# Mutational analysis of a nanobody against spore-associated protein A

The starting design is a 113-residue nanobody that sits against strands and an adjoining loop of spore-associated protein A from Streptosporangiaceae. All structures and binding effects are computed estimates, untested by experiment.

Target sequence: MHTRKLATLLTGAAVAASATMVMGAAPAGAAGPCGSSYNRVGVYAINHKVDGSRTGTLEVYYSSSTGKNCALTYGYGKYANTKSWKGVAISRGDGSGNDSDAGEFTHYAGPVYVSAPNQCIDVQGTVPDWNTRKLNNVHCG

Starting design: QVQLQESGGGLVQAGGSLRLSCAASGNTDELDVMGWYRQAPGKEREFVAAIAGQVIKKYADSVKGRFTISRDNAKNTVYLQMNSLKPEDTAVYYCASIDGDYWGQGTQVTVSS

Computed backbone of the complex, before any changes:
């Protein structure tokens, strides 16, 4: 069971009536679930397979210091802070190097990691249940 | 069109193991989420396990820890490894495309006590 919360680094946004909780979308080096050396390189909507409404966000991160890609699946809207079945998976484009995390989570599934030097990755996120977004051969490098 | 064909069912003693296979043929490019359901006599069909991609897996509580779903995309085949079988696992097991409304014809699993 994953009970991790998005790490919130506190900077004066208190301000903004907390509406500026950009803490989870912080600049490079902020401590998020992937780790402080990871920078976000992709943001992808996950939508309900029947009505098309947004249900989640698949995020991809990269760290040049570790050489790894990381992925997270967050809930959106009514799934953002509500326990629901969420999943995330990452692999090299050739199918090797699989890492995954899935279960009943309040905030997100993951982190999951893969090292893919000079290769693309495949990533997939799902929330709730089988409302899924899959990206093949992305973030090549 | 997609066709799904189950195999690997049979009679096994309680505590034993079976491995079911589900071979997909036809226009399989659109198959992403695949799963297994089962139906015992006189009962409604129930969810057993599903897999998205290669590794995102969900199981019914009654089989968690005993059954493992997996897939081999090169062979267009999904597997259900069933360990520590119980008489309560006796059912016809169906392979299904969760998103595409394709179903196999089923394979019988019988677990004797």
């Amino acid at each position: 069971m994953h009970t991790r919360k998005l790490a919130t680094l506190l900077t004066g946004a208190a301000v903004a009536a907390s509406a500026t909780m950009v803490m989870g979308a912080a600049p490079a080096g902020a401590a998020g679930p992937c780790g402080s050396s990871y920078n976000r390189v992709g943001v992808y909507a996950i939508n309900h397979k029947v009505d098309g409404s947004r249900t989640g966000t698949l995020e991809v991160y990269y760290s040049s210091s570790t050489g790894k890609n990381c992925a997270l699946t967050y809930g959106y809207g009514k799934y953002a802070n509500t326990k629901s079945w969420k999943g995330v998976a990452i692999s090299r484009g050739d199918g090797s190097g699989n890492d995954s995390d899935a279960g009943e989570f309040t905030h997100y599934a993951g982190p999951v990691y893969v090292s893919a030097p000079n290769q693309c990755i495949d990533v997939q996120g799902t929330v709730p249940d089988w409302n899924t977004r899959k990206l093949n051969n992305v973030h090549c490098g | 069109q997609v066709q799904l064909q189950e195999s690997g069912g049979g009679l096994v003693q309680a505590g034993g193991s079976l491995r079911l296979s589900c071979a997909a043929s036809g226009n399989t490019d659109e198959l992403d989420v695949m799963g297994w359901y089962r139906q015992a006599p006189g009962k409604e069909r129930e969810f057993v396990a599903a897999i998205a991609g290669q590794v995102i897996k969900k199981y019914a509580d009654s089989v968690k820890g005993r059954f493992t779903i997996s897939r081999d995309n090169a062979k267009n085949t999904v597997y259900l490894q069933m360990n520590s079988l119980k008489p309560e696992d006796t059912a016809v097991y169906y392979c299904a495309s969760i998103d595409g409304d394709y179903w196999g014809q089923g394979t019988q699993v019988t677990v004797s006590s």

Numbering is sequential along each chain, without an antibody scheme. In the binder's CDR2, Val55 and Ile56 lie on the strands, while Lys58 forms a salt bridge with target Asp129. Side chains from all three CDRs surround target Trp130, and binder Asp32 and Gly53 hydrogen-bond to target Gln124. Each mutant is made from and compared with the reference, the best design so far.

## 1. Glycine 53 to proline

Binder Gly53 hydrogen-bonds to target Gln124 through its backbone. With proline, predicted binding goes down. No reliable pose emerges, possibly because proline restricts the backbone and lacks an amide hydrogen.

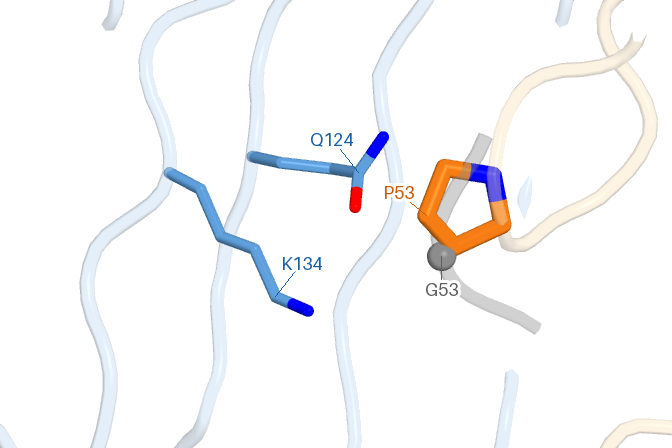
Glycine 53 to proline near target Gln124 and Lys134, with the old residue gray, the new one orange and target residues blue. These views use one predicted model apiece and draw its polar contacts as dashes; the discussion ignores those that don't recur across predictions.

## 2. Isoleucine 56 to aspartate

Binder Ile56 covers target Trp85, Gly87, Val88, Ala89, Gln124, Thr126 and Trp130. The prediction classifies this mutant as affinity-reducing. Its placement is uncertain, but burying a charge on this largely nonpolar patch is probably costly.

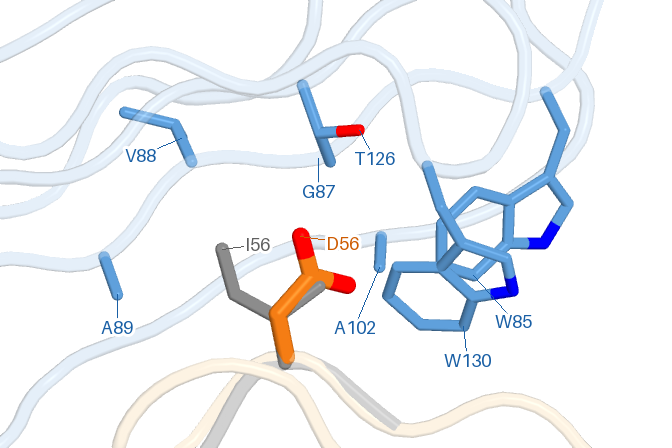
Isoleucine 56 to aspartate, overlaid on the reference pose, near target Trp85, Val88 and Trp130.

## 3. Lysine 58 to glycine and isoleucine 98 to serine

Binder Lys58 rests against target Trp85 and Trp130 and pairs with Asp129, while Ile98 in CDR3 also meets target Trp130. After both mutations, the binder is expected to bind more loosely. The model gives no dependable pose. Both changes remove packing surface, so either could be responsible.

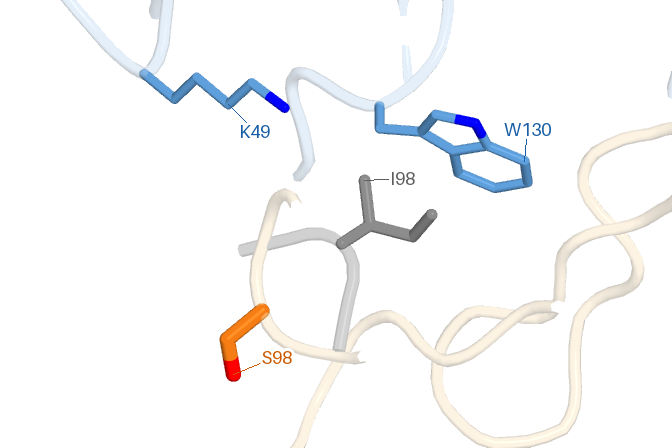
Isoleucine 98 to serine, with target Lys49 and Trp130.

## 4. Lysine 57 to phenylalanine

Binder Lys57 only grazes target Trp85 and Ala102. With phenylalanine, modeled binding falls. The pose is unresolved, and the sparse original contacts do not explain the loss.

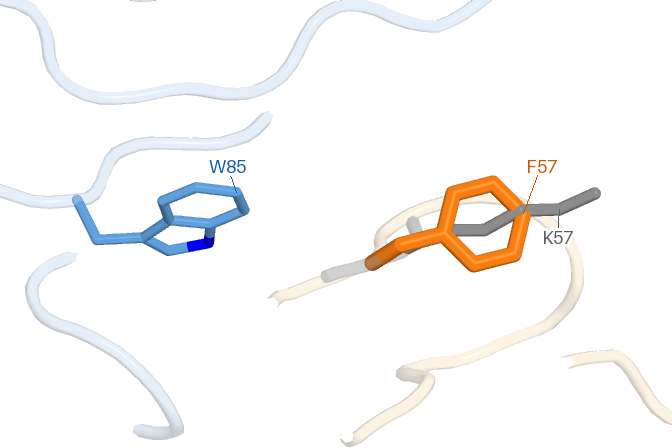
Lysine 57 to phenylalanine beside target Trp85.

## 5. Valine 33 to tryptophan

Val33 in CDR1 contacts target Trp130. The mutant is computed to be affinity-enhancing and becomes the reference. Trp33 spans target Trp85, Thr126 and Trp130 and hydrogen-bonds to Thr132, while framework Phe47 joins the packing around target Trp130. This wider coverage probably outweighs two lost contacts, binder Asp32 with target Gln124 and binder Ala52 with target Trp130.

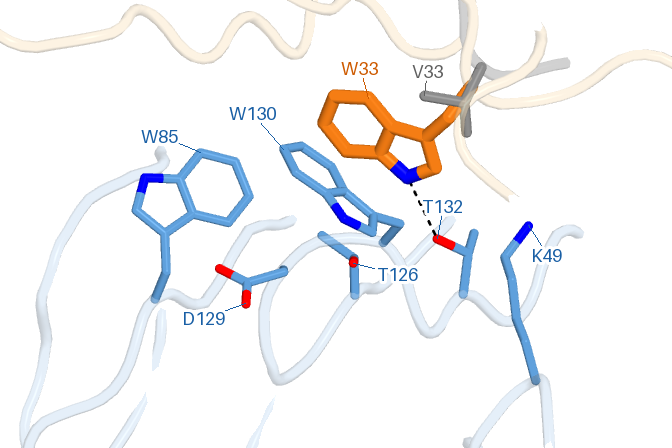
Valine 33 to tryptophan among target Trp85, Thr126, Trp130 and Thr132.

## 6. Valine 55 to isoleucine and lysine 58 to aspartate

Binder Val55 touches target Asn98 and Ser100, and binder Lys58 pairs with target Asp129. After these mutations, the binder is predicted to bind far more loosely. No clear pose results. Repulsion between the new aspartate and target Asp129 is plausible, although neither mutation is tested alone.

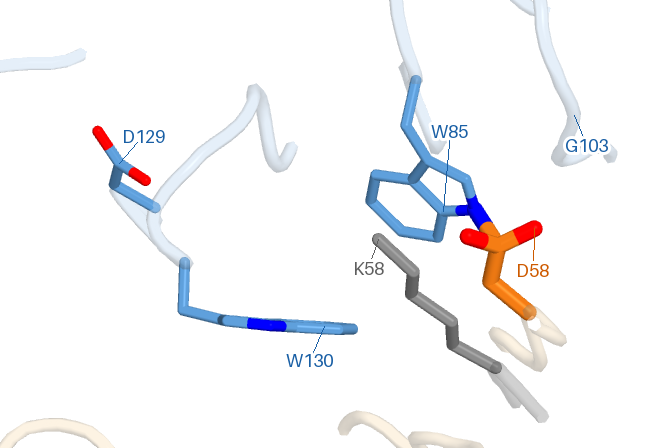
Lysine 58 to aspartate near target Trp85, Asp129 and Trp130.

## 7. Valine 55 to tyrosine and lysine 58 to arginine

The reference still has Val55 against target Asn98 and Ser100, and its Lys58 against target Trp85, Asp129 and Trp130. With this pair, predicted binding rises sharply, and both mutations are kept. Tyr55 lies on target Ser91 and Asn98 and makes a backbone hydrogen bond to Ser100. Binder Arg58 preserves the lysine's packing and salt bridge, and Ile56 gains contact with target Gly87. Broader strand coverage with the charge retained may explain the gain, but the two contributions cannot be separated.

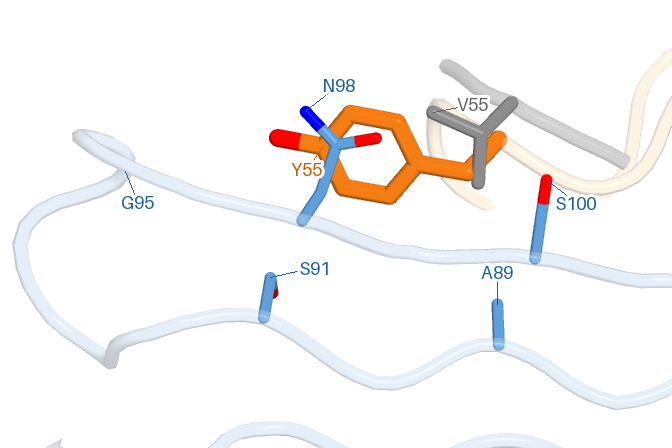
Valine 55 to tyrosine, with target Ser91, Asn98 and Ser100.

## 8. Aspartate 32 to glycine

Asp32 in CDR1 now only brushes target Gln124 and Thr132. The predicted classification is strongly affinity-reducing. The mutant cannot be placed reliably, and such light contacts do not account for the drop. Lost charge or a more flexible loop may contribute.

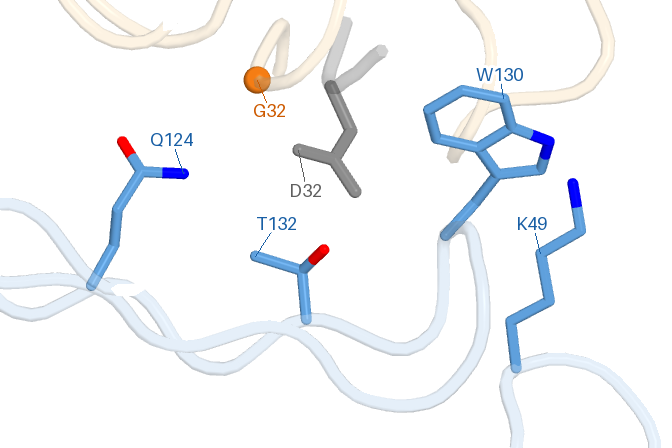
Aspartate 32 to glycine near target Gln124 and Thr132.

## 9. Alanine 52 to threonine and isoleucine 56 to methionine

Binder Ala52 scarcely reaches target Gln124, while Ile56 covers target Trp85, Gly87, Val88, Ala89 and Gln124. After these mutations, looser binding is expected. Met56 keeps the same partners, binder Thr52 and Asp32 gain polar contacts with target Lys134, and Tyr55 hydrogen-bonds to the backbone of target Gly95. These added contacts leave the decline unexplained.

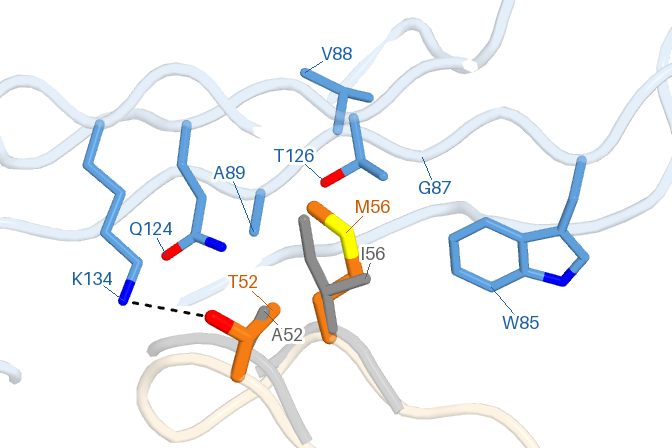
Alanine 52 to threonine and isoleucine 56 to methionine, with target Trp85, Gln124 and Lys134.

## 10. Aspartate 32 to histidine

Binder Asp32 has only marginal contact with target Gln124 and Thr132. With histidine, computed binding drops steeply. His32 rests against target Lys134. Since glycine also fares badly, a negative charge near that lysine may matter.

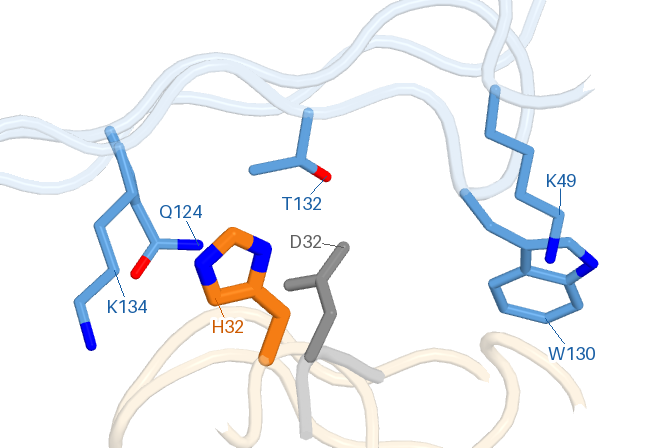
Aspartate 32 to histidine near target Gln124, Thr132 and Lys134.

## 11. Alanine 50 to methionine

Ala50 in CDR2 sits against target Trp130. The model classes this mutant as strongly affinity-reducing. It has no trustworthy pose, perhaps because a long side chain finds no room beside the indole ring.

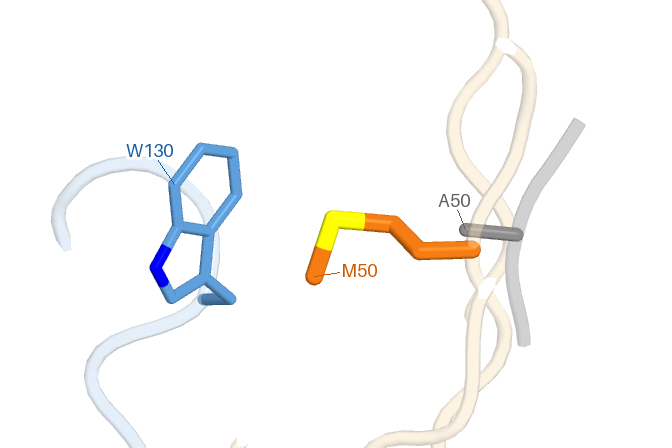
Alanine 50 to methionine beside target Trp130.

## 12. Glutamate 30 to glycine

Glu30 in CDR1 makes no lasting contact with the target. After the mutation, the binder is predicted to bind tighter and becomes the reference. Gly30 has no lasting contact either, but binder Asp32 gains a hydrogen bond to target Gln124 and a salt bridge with Lys134. Binder Trp33 trades its hydrogen bond to target Thr132 for packing. The effect appears indirect, perhaps through a shift in CDR1.

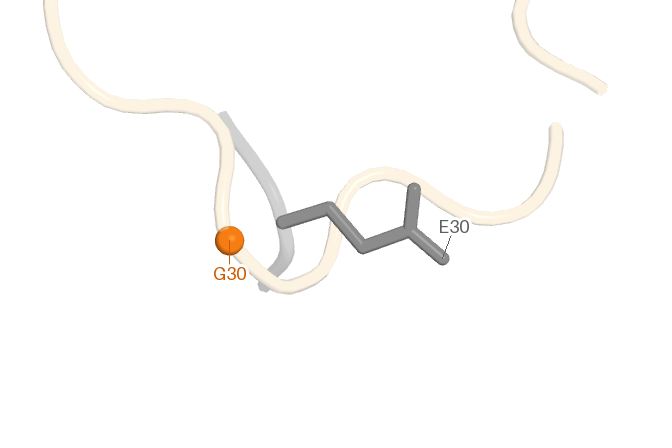
Glutamate 30 to glycine, with no target residue close enough to draw.

## 13. Alanine 52 to isoleucine

Binder Ala52 lightly touches target Gln124. With isoleucine, predicted binding falls sharply. No pose is well supported, and the branched side chain may compete for space with the binder's bulky Trp33.

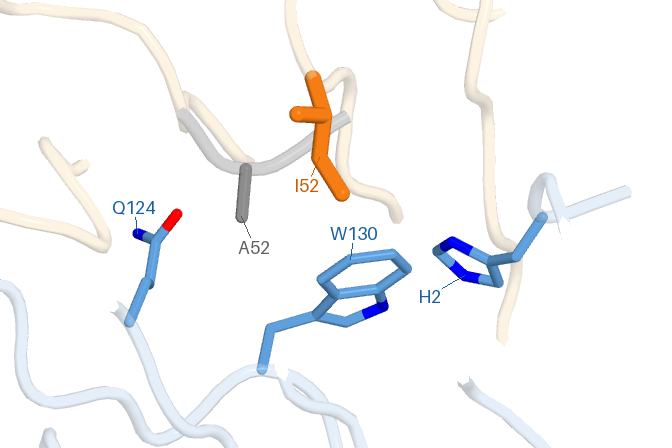
Alanine 52 to isoleucine near target Gln124 and Trp130.

## 14. Alanine 52 to valine

Valine is a smaller branched replacement for the same alanine beside target Gln124. It is computed to be strongly affinity-reducing. The pose is again uncertain, consistent with limited room in this reference.

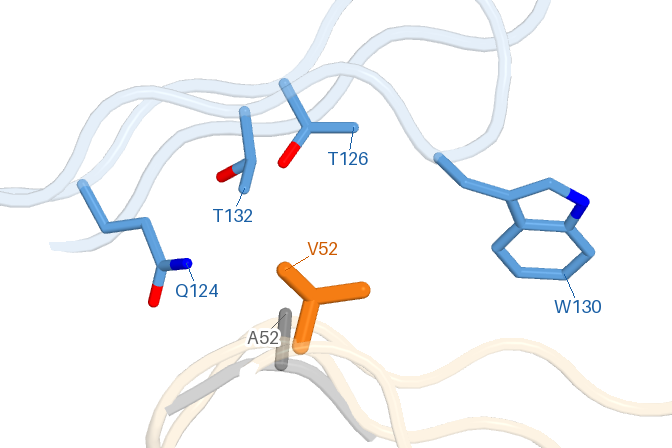
Alanine 52 to valine, overlaid on the reference pose, near target Gln124, Thr126, Trp130 and Thr132.

## 15. Tryptophan 33 to isoleucine and alanine 52 to isoleucine

Binder Trp33 covers target Trp85, Thr126, Trp130 and Thr132 and hydrogen-bonds to the Trp130 backbone, while binder Ala52 grazes target Gln124. After both mutations, the binder is expected to bind tighter and becomes the reference. Ile33 contacts only target Trp130, and Ile52 takes up the whole patch the tryptophan covered, although binder Gly53 loses its bond to target Gln124. Because Ile52 alone is strongly unfavorable, shrinking residue 33 probably makes room for it.

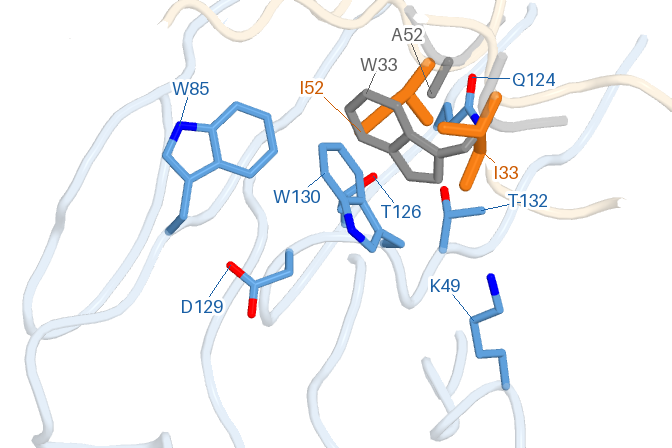
Tryptophan 33 and alanine 52, each to isoleucine, among target Trp85, Thr126, Trp130 and Thr132.

## 16. Tyrosine 55 to tryptophan and arginine 58 to leucine

Binder Tyr55 engages target Ser91, Asn98 and Ser100, and binder Arg58 engages target Trp85, Asp129 and Trp130. With this pair, modeled binding drops steeply, so the reference stands. No reliable pose is found. Leucine cannot form the salt bridge and tryptophan may fit poorly, so either could contribute.

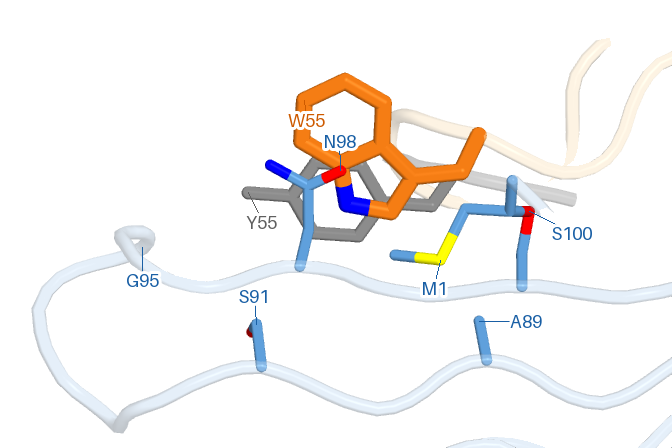
Tyrosine 55 to tryptophan near target Ser91, Asn98 and Ser100.

## Final design and target preferences

Mutant 15 is the best design, predicted to bind far more tightly than the start. It carries Gly30, Ile33, Ile52, Tyr55 and Arg58.

Final design: QVQLQESGGGLVQAGGSLRLSCAASGNTDGLDIMGWYRQAPGKEREFVAAIIGQYIKRYADSVKGRFTISRDNAKNTVYLQMNSLKPEDTAVYYCASIDGDYWGQGTQVTVSS

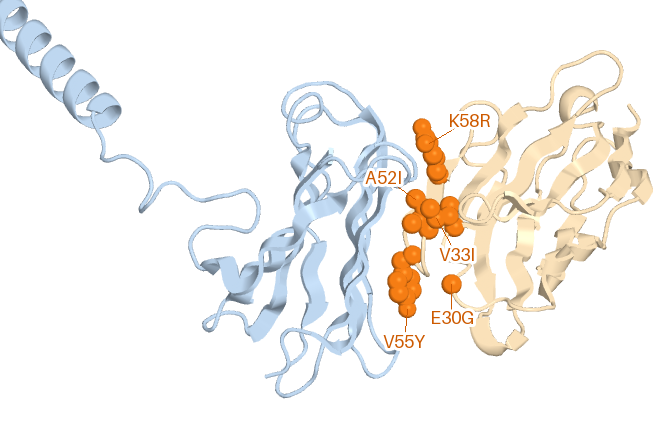
The final complex, with the target pale blue, the binder pale orange and side chains that differ from the start as orange spheres.

The predictions favor a nonpolar enclosure for target Trp130, formed by binder Ile33, Phe47, Ala50, Ile52 and Ile98. Position 50 does best small, and positions 33 and 52 appear to share space and are best chosen together. On the strands, the models favor the binder's hydrophobic Ile56 and, in combination with Arg58, aromatic Tyr55. They also favor complementary charges, with binder Arg58 facing target Asp129 and binder Asp32 facing target Lys134, apparently helped by glycine at binder position 30.

In the binder, the predictions argue against proline at 53, aspartate at 56, phenylalanine at 57, loss of Asp32, and branching at 52 while Trp33 is present. Every mutant lacking the positive charge at 58 is also predicted to bind less well, although each carries a second mutation.